Engineer: How does a small helical binder hold a surface where oily side chains lie among polar groups and exposed loop backbone? The target is a ThiS family protein from Couchioplanes caeruleus, and the design is an 89-residue minibinder.

Target sequence: MHIRLPGTLLHYVGHSDALIYDAGTVRDALSMLVQEYPPLGLVLLDPTGQVQRFHSLFLNGEQLRNDELDRSAAADDRLEVLTAIAGG

Starting binder: SLSPVERGAQAVYMAVVLAGPERAEELAREKSPRELRRVFRGLLRRNQRRDEELAGEMIREIEALSDEEFKRIAREAARILREAARRNQ

Folding the sequences together gives this model.
Amino acid sequence: MHIRLPGTLLHYVGHSDALIYDAGTVRDALSMLVQEYPPLGLVLLDPTGQVQRFHSLFLNGEQLRNDELDRSAAADDRLEVLTAIAGG
Amino acid sequence: SLSPVERGAQAVYMAVVLAGPERAEELAREKSPRELRRVFRGLLRRNQRRDEELAGEMIREIEALSDEEFKRIAREAARILREAARRNQ
């Protein structure tokens, strides 16, 4: 699974373009991301493993809800994380 | 489910991100709890203009923190995020 982060979070991954995880689910991929970059755990996931409500997730262009994170993930799946930004 | 402290902490983390790691650490060091709450409230409202209800909820969650909890969480988050941003530059 390929993960793309919003610009506000790129500082915490060194602007890496290789956020690729071999994961069985979206949740597992997000957990692997946070394990590689622990500071993202403050701003991406809550203590229960849910995505914080400031973010929206899109898997291959389809929006996911927090109750869909256990959906199966494939190697060429693309997960996009969007965060609310200033200005609107 | 999340406790009130956990919800307040998440709201603080987002305010720290919106302020930026260097600025947030400076503010957390220099400002009283009252002044820092005012700054963070402004950041949440500005960045949540499409969803005033969410901004209001997060502001209330921050207000539910004691001054000690609020300042501790803000300082710790600002320190962690600043160090991470510097390490990955």

Analyst: Every structure here is a prediction, and every outcome is computed from the modelled interface rather than measured.

Engineer: Binder N47, on helix 3, only grazes target A84, I85 and A86. What does N47→I do?

Analyst: Predicted affinity is about unchanged, so the starting design remains the incumbent, the best so far, on which each mutant is built. The isoleucine just brushes target A84 and probably buries little surface, although binder L18 and R49 pick up target I85 and A86, respectively.

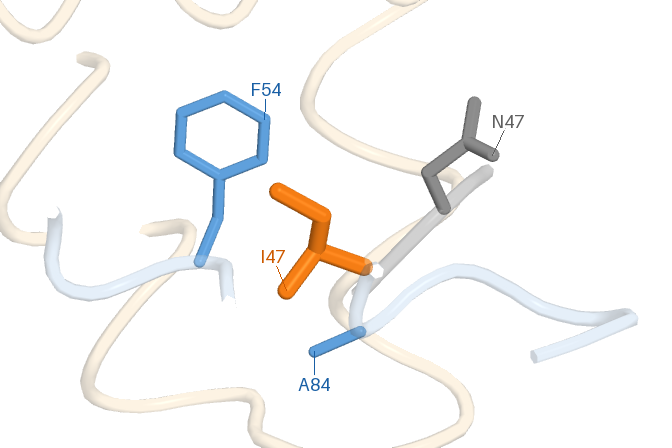
N47→I near target F54 and A84, with the old binder laid onto the new pose, the old side chain gray, the new one orange and target residues blue. These views use one predicted model apiece and draw its polar contacts as dashes; only those that persist from model to model count as bonds in the text.

Engineer: What about Y13→D + Q48→Y + M58→I + E61→F? In order, the original residues rest on target L42, skim A84, touch F54 and form a salt bridge with R53.

Analyst: This mutant scores far below the incumbent and has no reliable placement. Losing an aromatic contact and a charge pair could both hurt, but the mutations cannot be judged separately.

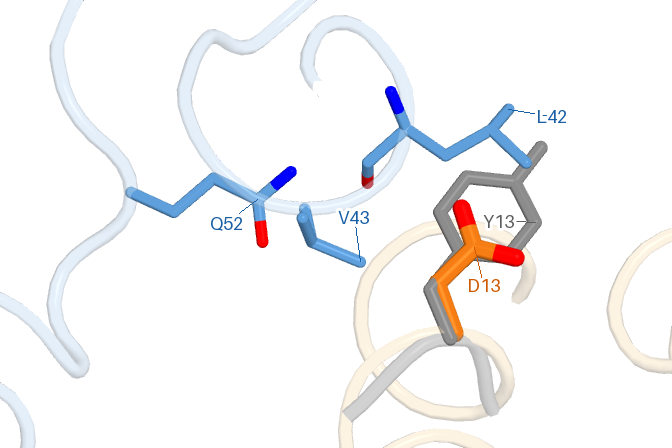
Y13→D near target L42, V43 and Q52, with the mutant laid onto the earlier pose.

Engineer: Binder E6 lies against target P47. How does E6→P fare?

Analyst: Predicted affinity decreases. The proline makes no lasting contact, and binder V5 replaces L2 against target P47. Proline's constrained backbone may alter the start of helix 1.

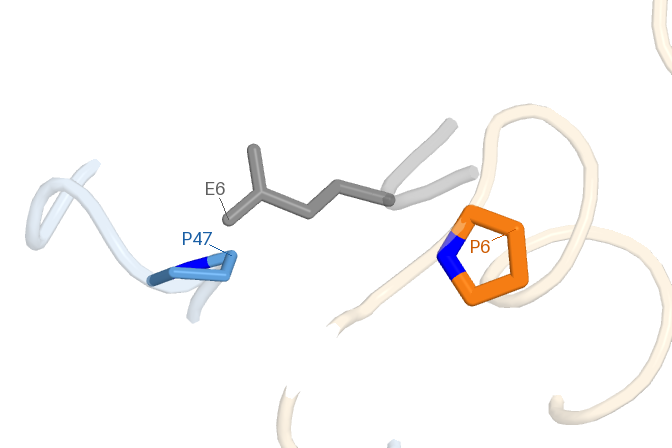
E6→P beside target P47.

Engineer: Take L2→H + Y13→M + M14→I + L81→I. Binder L2 meets target D46 and P47, binder Y13 meets target L42, binder M14 meets target F54 and T83, and binder L81 meets target Y12 and L42.

Analyst: By the model, it is far less likely to bind, and no dependable arrangement emerges. Several hydrophobic contacts are altered together, so the cause is unresolved.

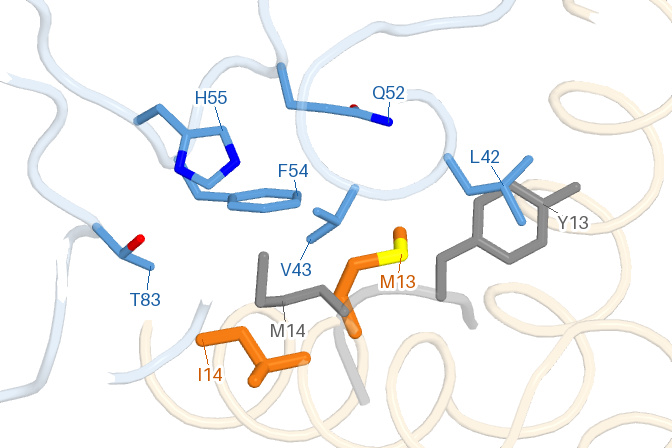
M14→I and Y13→M among target L42, V43, Q52, F54, H55 and T83.

Engineer: And Q10→Y, where the helix 1 glutamine leans on target Q52?

Analyst: It is expected to be a weaker binder. Tyrosine keeps target Q52 and adds D46 and P47, while binder V17 gains target T8 and binder I80 loses target P39. The ring may shift the binder at a cost elsewhere.

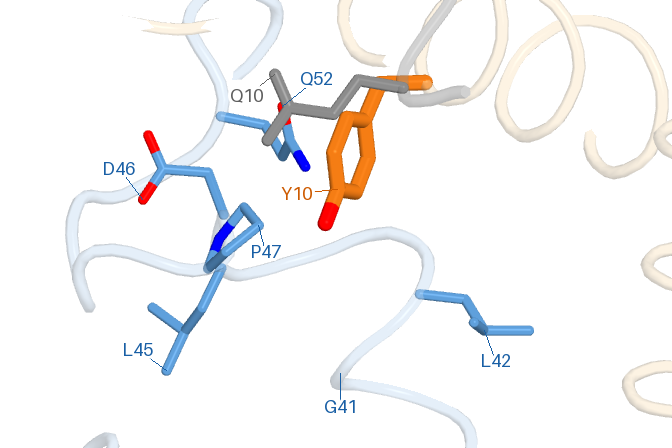
Q10→Y near target L42, D46, P47 and Q52.

Engineer: Consider Y13→H + Q48→L + L81→Y + N88→M. Binder Y13 touches target L42, binder Q48 grazes target A84, and binder L81 covers target Y12 and L42. Binder N88 lies along target Y12, V13 and G14, hydrogen-bonding to the Y12 backbone.

Analyst: It scores below the incumbent. The histidine keeps target L42, the leucine settles on target A84, and the tyrosine meets target H11 and Y12. The methionine touches target H11 and G14, with a backbone hydrogen bond to H15. Binder V17, A84 and A85 lose target V43, P39 and Y12, respectively, so the new contacts may not repay the disturbed packing.

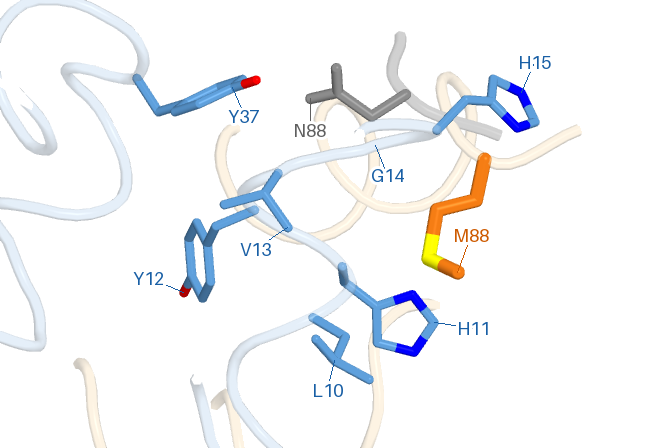
N88→M near target H11, Y12, V13, G14 and H15.

Engineer: Binder Q48 hardly reaches target A84. What happens with Q48→K alone?

Analyst: It scores about level with the incumbent, which stays. Binder L18 gains target I85, but the lysine finds no steady partner, suggesting a peripheral position.

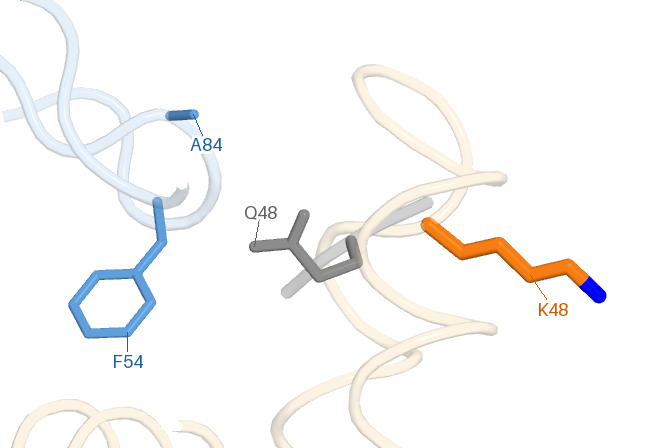
Q48→K near target F54 and A84.

Engineer: On helix 5, binder L81 sits against target Y12 and L42. What of L81→H?

Analyst: Predicted affinity decreases. Histidine touches and hydrogen-bonds to target Y12 but gives up L42, and binder A85 loses target Y12. A polar ring seems a poor substitute for leucine in this oily patch, even with a hydrogen bond.

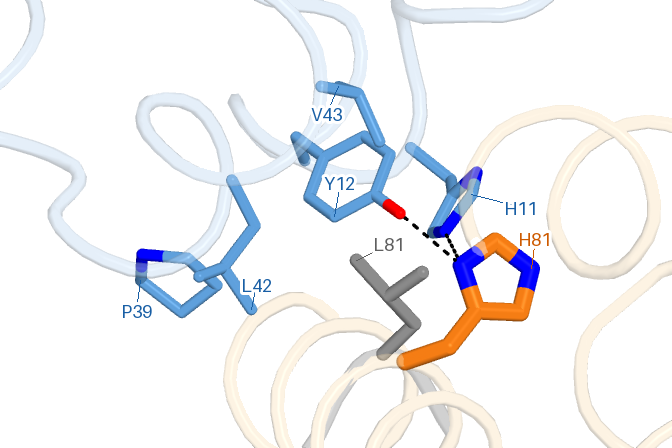
L81→H among target H11, Y12, P39, L42 and V43.

Engineer: Binder V16, on helix 1, has no regular contact with the target. How does V16→I compare?

Analyst: Predicted affinity increases, and this becomes the incumbent. Isoleucine has no steady target contact either, but neighbouring binder V17 gains target T8 and L9. Binder N88 trades packing against target G14 for a backbone hydrogen bond to it. The added carbon may act indirectly, adjusting how the helix sits.

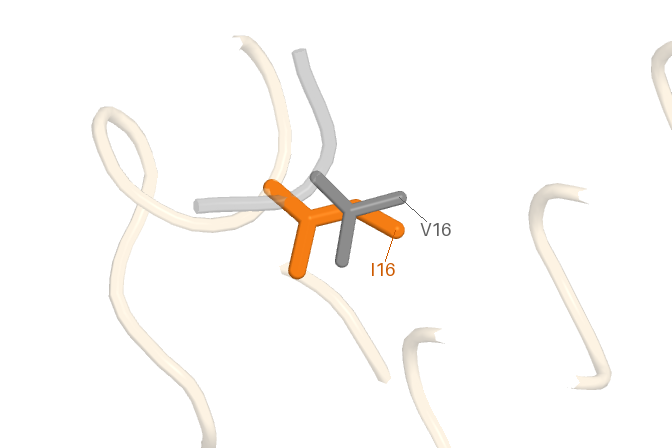
V16→I, with no target residue close enough to draw.

Engineer: Binder A84, on helix 5, touches target P39. What follows from A84→K?

Analyst: The mutant is expected to be a much weaker binder. Lysine still reaches target P39, but binder V17, N47 and N88 lose their packing against target T8, I85 and Y12, respectively. A charge is probably costly to accommodate beside these rings.

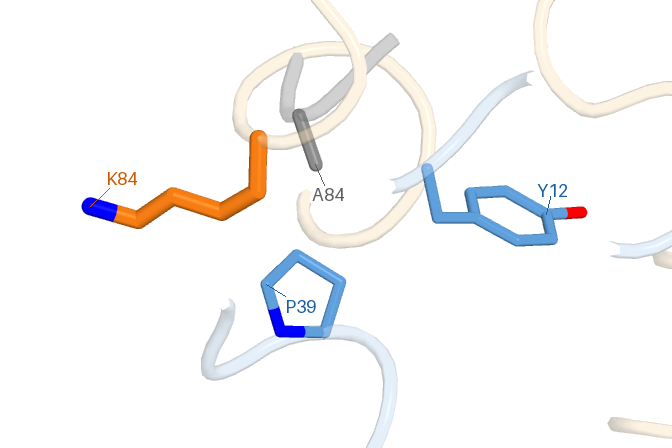
Binder A84→K beside target Y12 and P39.

Engineer: And M14→L, where the helix 1 methionine lies on target F54 and T83?

Analyst: It scores above the incumbent and is carried forward with V16→I. Leucine keeps target F54 and exchanges T83 for I85, although binder I80 loses target L42 and binder N88 loses its bond to target G14. Being less flexible than methionine, leucine may pay less to settle there.

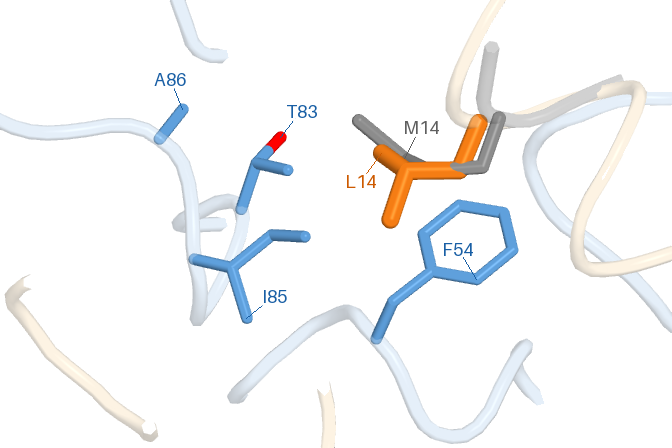
M14→L among target F54, T83, I85 and A86.

Engineer: Binder D51, in a loop, skims target A84. What does D51→H give?

Analyst: Predicted affinity decreases sharply, and the complex has no trustworthy geometry. That faint original contact does not explain the loss; aspartate may support the binder's own loop.

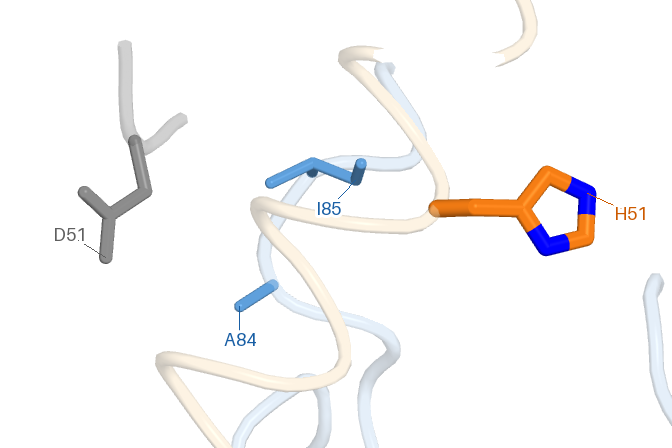
D51→H near target A84 and I85, with the mutant laid onto the earlier pose.

Engineer: Binder L81 now spans target Y12, L42 and V43. How about L81→V?

Analyst: The model makes it far less likely to bind. Valine retains only target Y12, while binder V17 loses target L9 and binder A85 loses target Y12. It appears too short to span the patch, despite being hydrophobic.

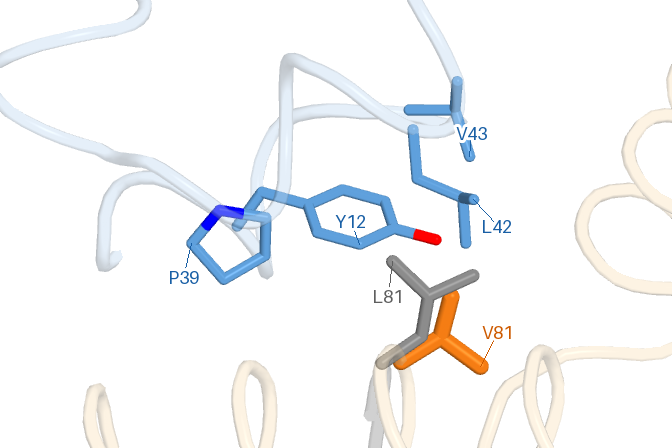
L81→V among target Y12, P39, L42 and V43.

Engineer: What about R7→K, where the helix 1 arginine brushes target R53?

Analyst: Predicted affinity holds roughly steady, and the incumbent stays. Lysine has no persistent target contact. It keeps the charge, and there is probably little interaction to lose.

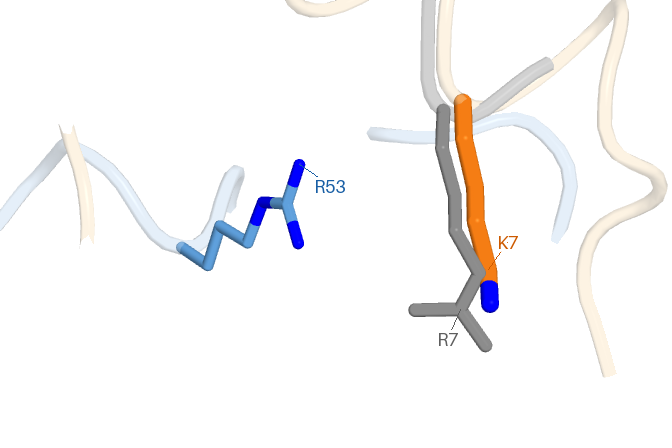
R7→K beside target R53.

Engineer: Binder L14 rests on target F54 and I85. Where does L14→V land?

Analyst: It scores far below the incumbent, with no convincing bound position. Valine is shorter and branches next to the backbone, so it may both miss target F54 and suit the helix less well.

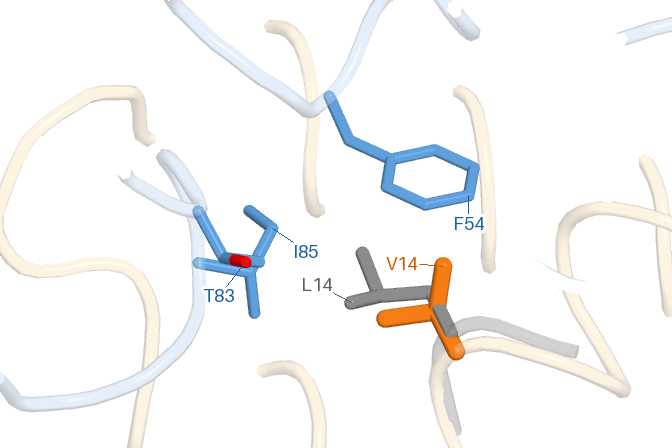
L14→V near target F54, T83 and I85.

Engineer: Take Q10→F + L14→W + Q48→A + R50→Y. Binder Q10 now hydrogen-bonds to target Q52, binder L14 touches target F54 and I85, and binder Q48 grazes target I85. Binder R50 lies on target A84 and hydrogen-bonds to the target's A86 backbone.

Analyst: A much weaker binder is expected. Phenylalanine spreads over target L42, D46, P47 and Q52. Tryptophan reaches target L9, V43, F54, H55, T83 and I85, hydrogen-bonding to the I85 backbone. Alanine has no steady partner, and tyrosine keeps target A84. The hydrogen bonds from binder positions 10 and 50 vanish, which, along with the added bulk, may outweigh the broader contact.

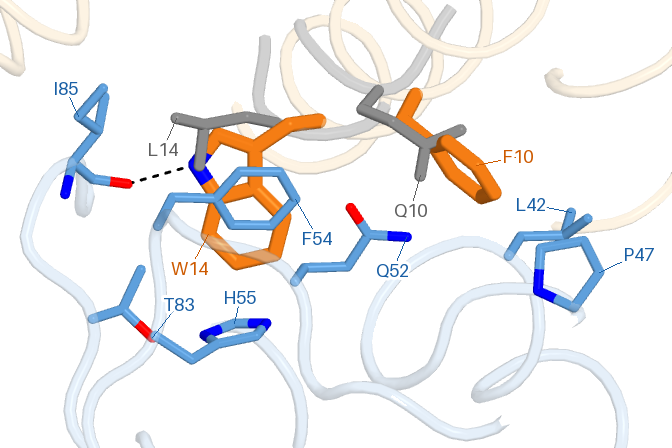
L14→W and Q10→F among target L42, P47, Q52, F54, H55, T83 and I85.

Engineer: And Q10→R alone, replacing the glutamine that touches and hydrogen-bonds to target Q52?

Analyst: Predicted affinity decreases greatly. Arginine touches target P47 and Q52, but the hydrogen bond is gone. Together with the tyrosine result, this suggests that a modest, neutral amide fits here better than a larger group.

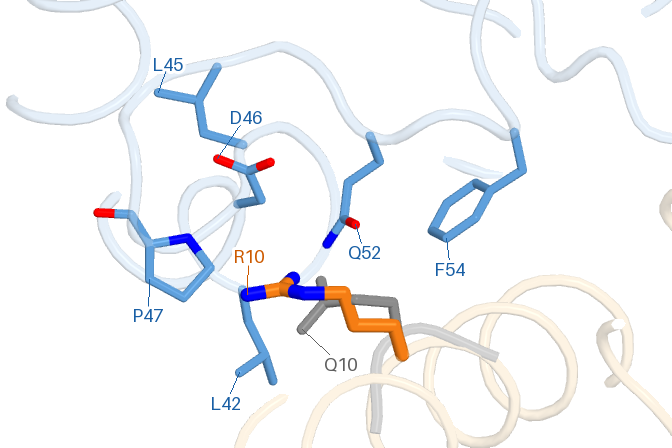
Q10→R near target L42, D46, P47, Q52 and F54.

Engineer: What of A11→P + N47→I + E52→P + A84→L? Binder A11 and E52 have no steady target partners, binder N47 now meets target I85, and binder A84 meets target P39.

Analyst: By the model, this mutant is more likely to bind, and it becomes the incumbent. The leucine nestles among target Y12, Y37, P39 and L40, the isoleucine moves to target A84, and neither proline makes lasting contact. Binder Q10, V17 and I80 gain target P47, Y12 and P39, respectively, while binder L81 loses target L42 and V43. Filling a hydrophobic patch with leucine is a plausible reason, particularly as N47→I alone changes little in the starting design, but no mutant isolates it.

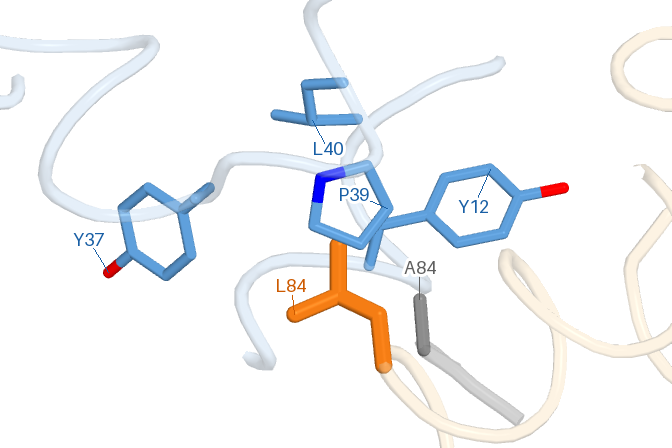
Binder A84→L among target Y12, Y37, P39 and L40.

Engineer: Which design is best overall?

Analyst: The one carrying A11→P + M14→L + V16→I + N47→I + E52→P + A84→L. It is expected to be a much stronger binder than the start, and its interface is modelled with confidence.

Final binder: SLSPVERGAQPVYLAIVLAGPERAEELAREKSPRELRRVFRGLLRRIQRRDPELAGEMIREIEALSDEEFKRIAREAARILRELARRNQ

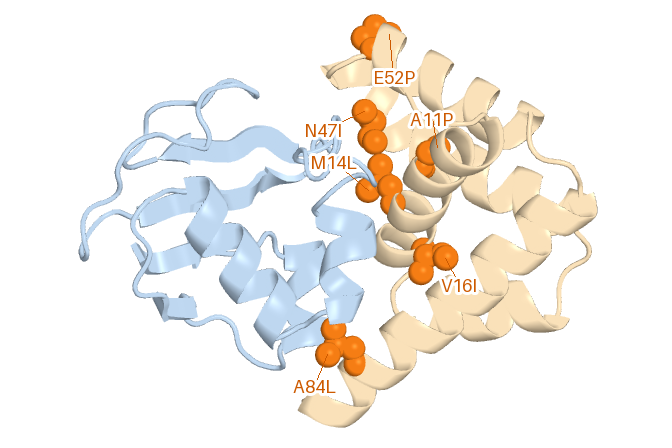
The whole final complex, with the target pale blue, the binder pale orange and side chains that differ from the start as orange spheres.

Engineer: So what does this target want from a binder?

Analyst: The predictions favor hydrophobic side chains of matched size along binder helices 1 and 5. On helix 1, that means leucine at 14 against target F54, tyrosine at 13 against target L42, and valine at 17 against target T8, L9, Y12 and V43, with isoleucine next door at 16. On helix 5, they favor leucine at 81 against target Y12 and P39, and probably leucine at 84, reaching target Y37 and L40 as well.

Polar contacts border this packing. Binder Q10 hydrogen-bonds to target Q52, binder N88 to the backbone of target Y12, and the binder's R46 backbone to that of target A86. Binder E57 and E61 form salt bridges with target R53. Of these binder residues, only Q10 is varied alone.

The predictions disfavor valine at binder positions 14 and 81, histidine at 81 or 51, lysine at 84, proline at 6, and bulky replacements at 10. They seem to reward side chains that fit the surrounding packing more than those that simply touch more of the target.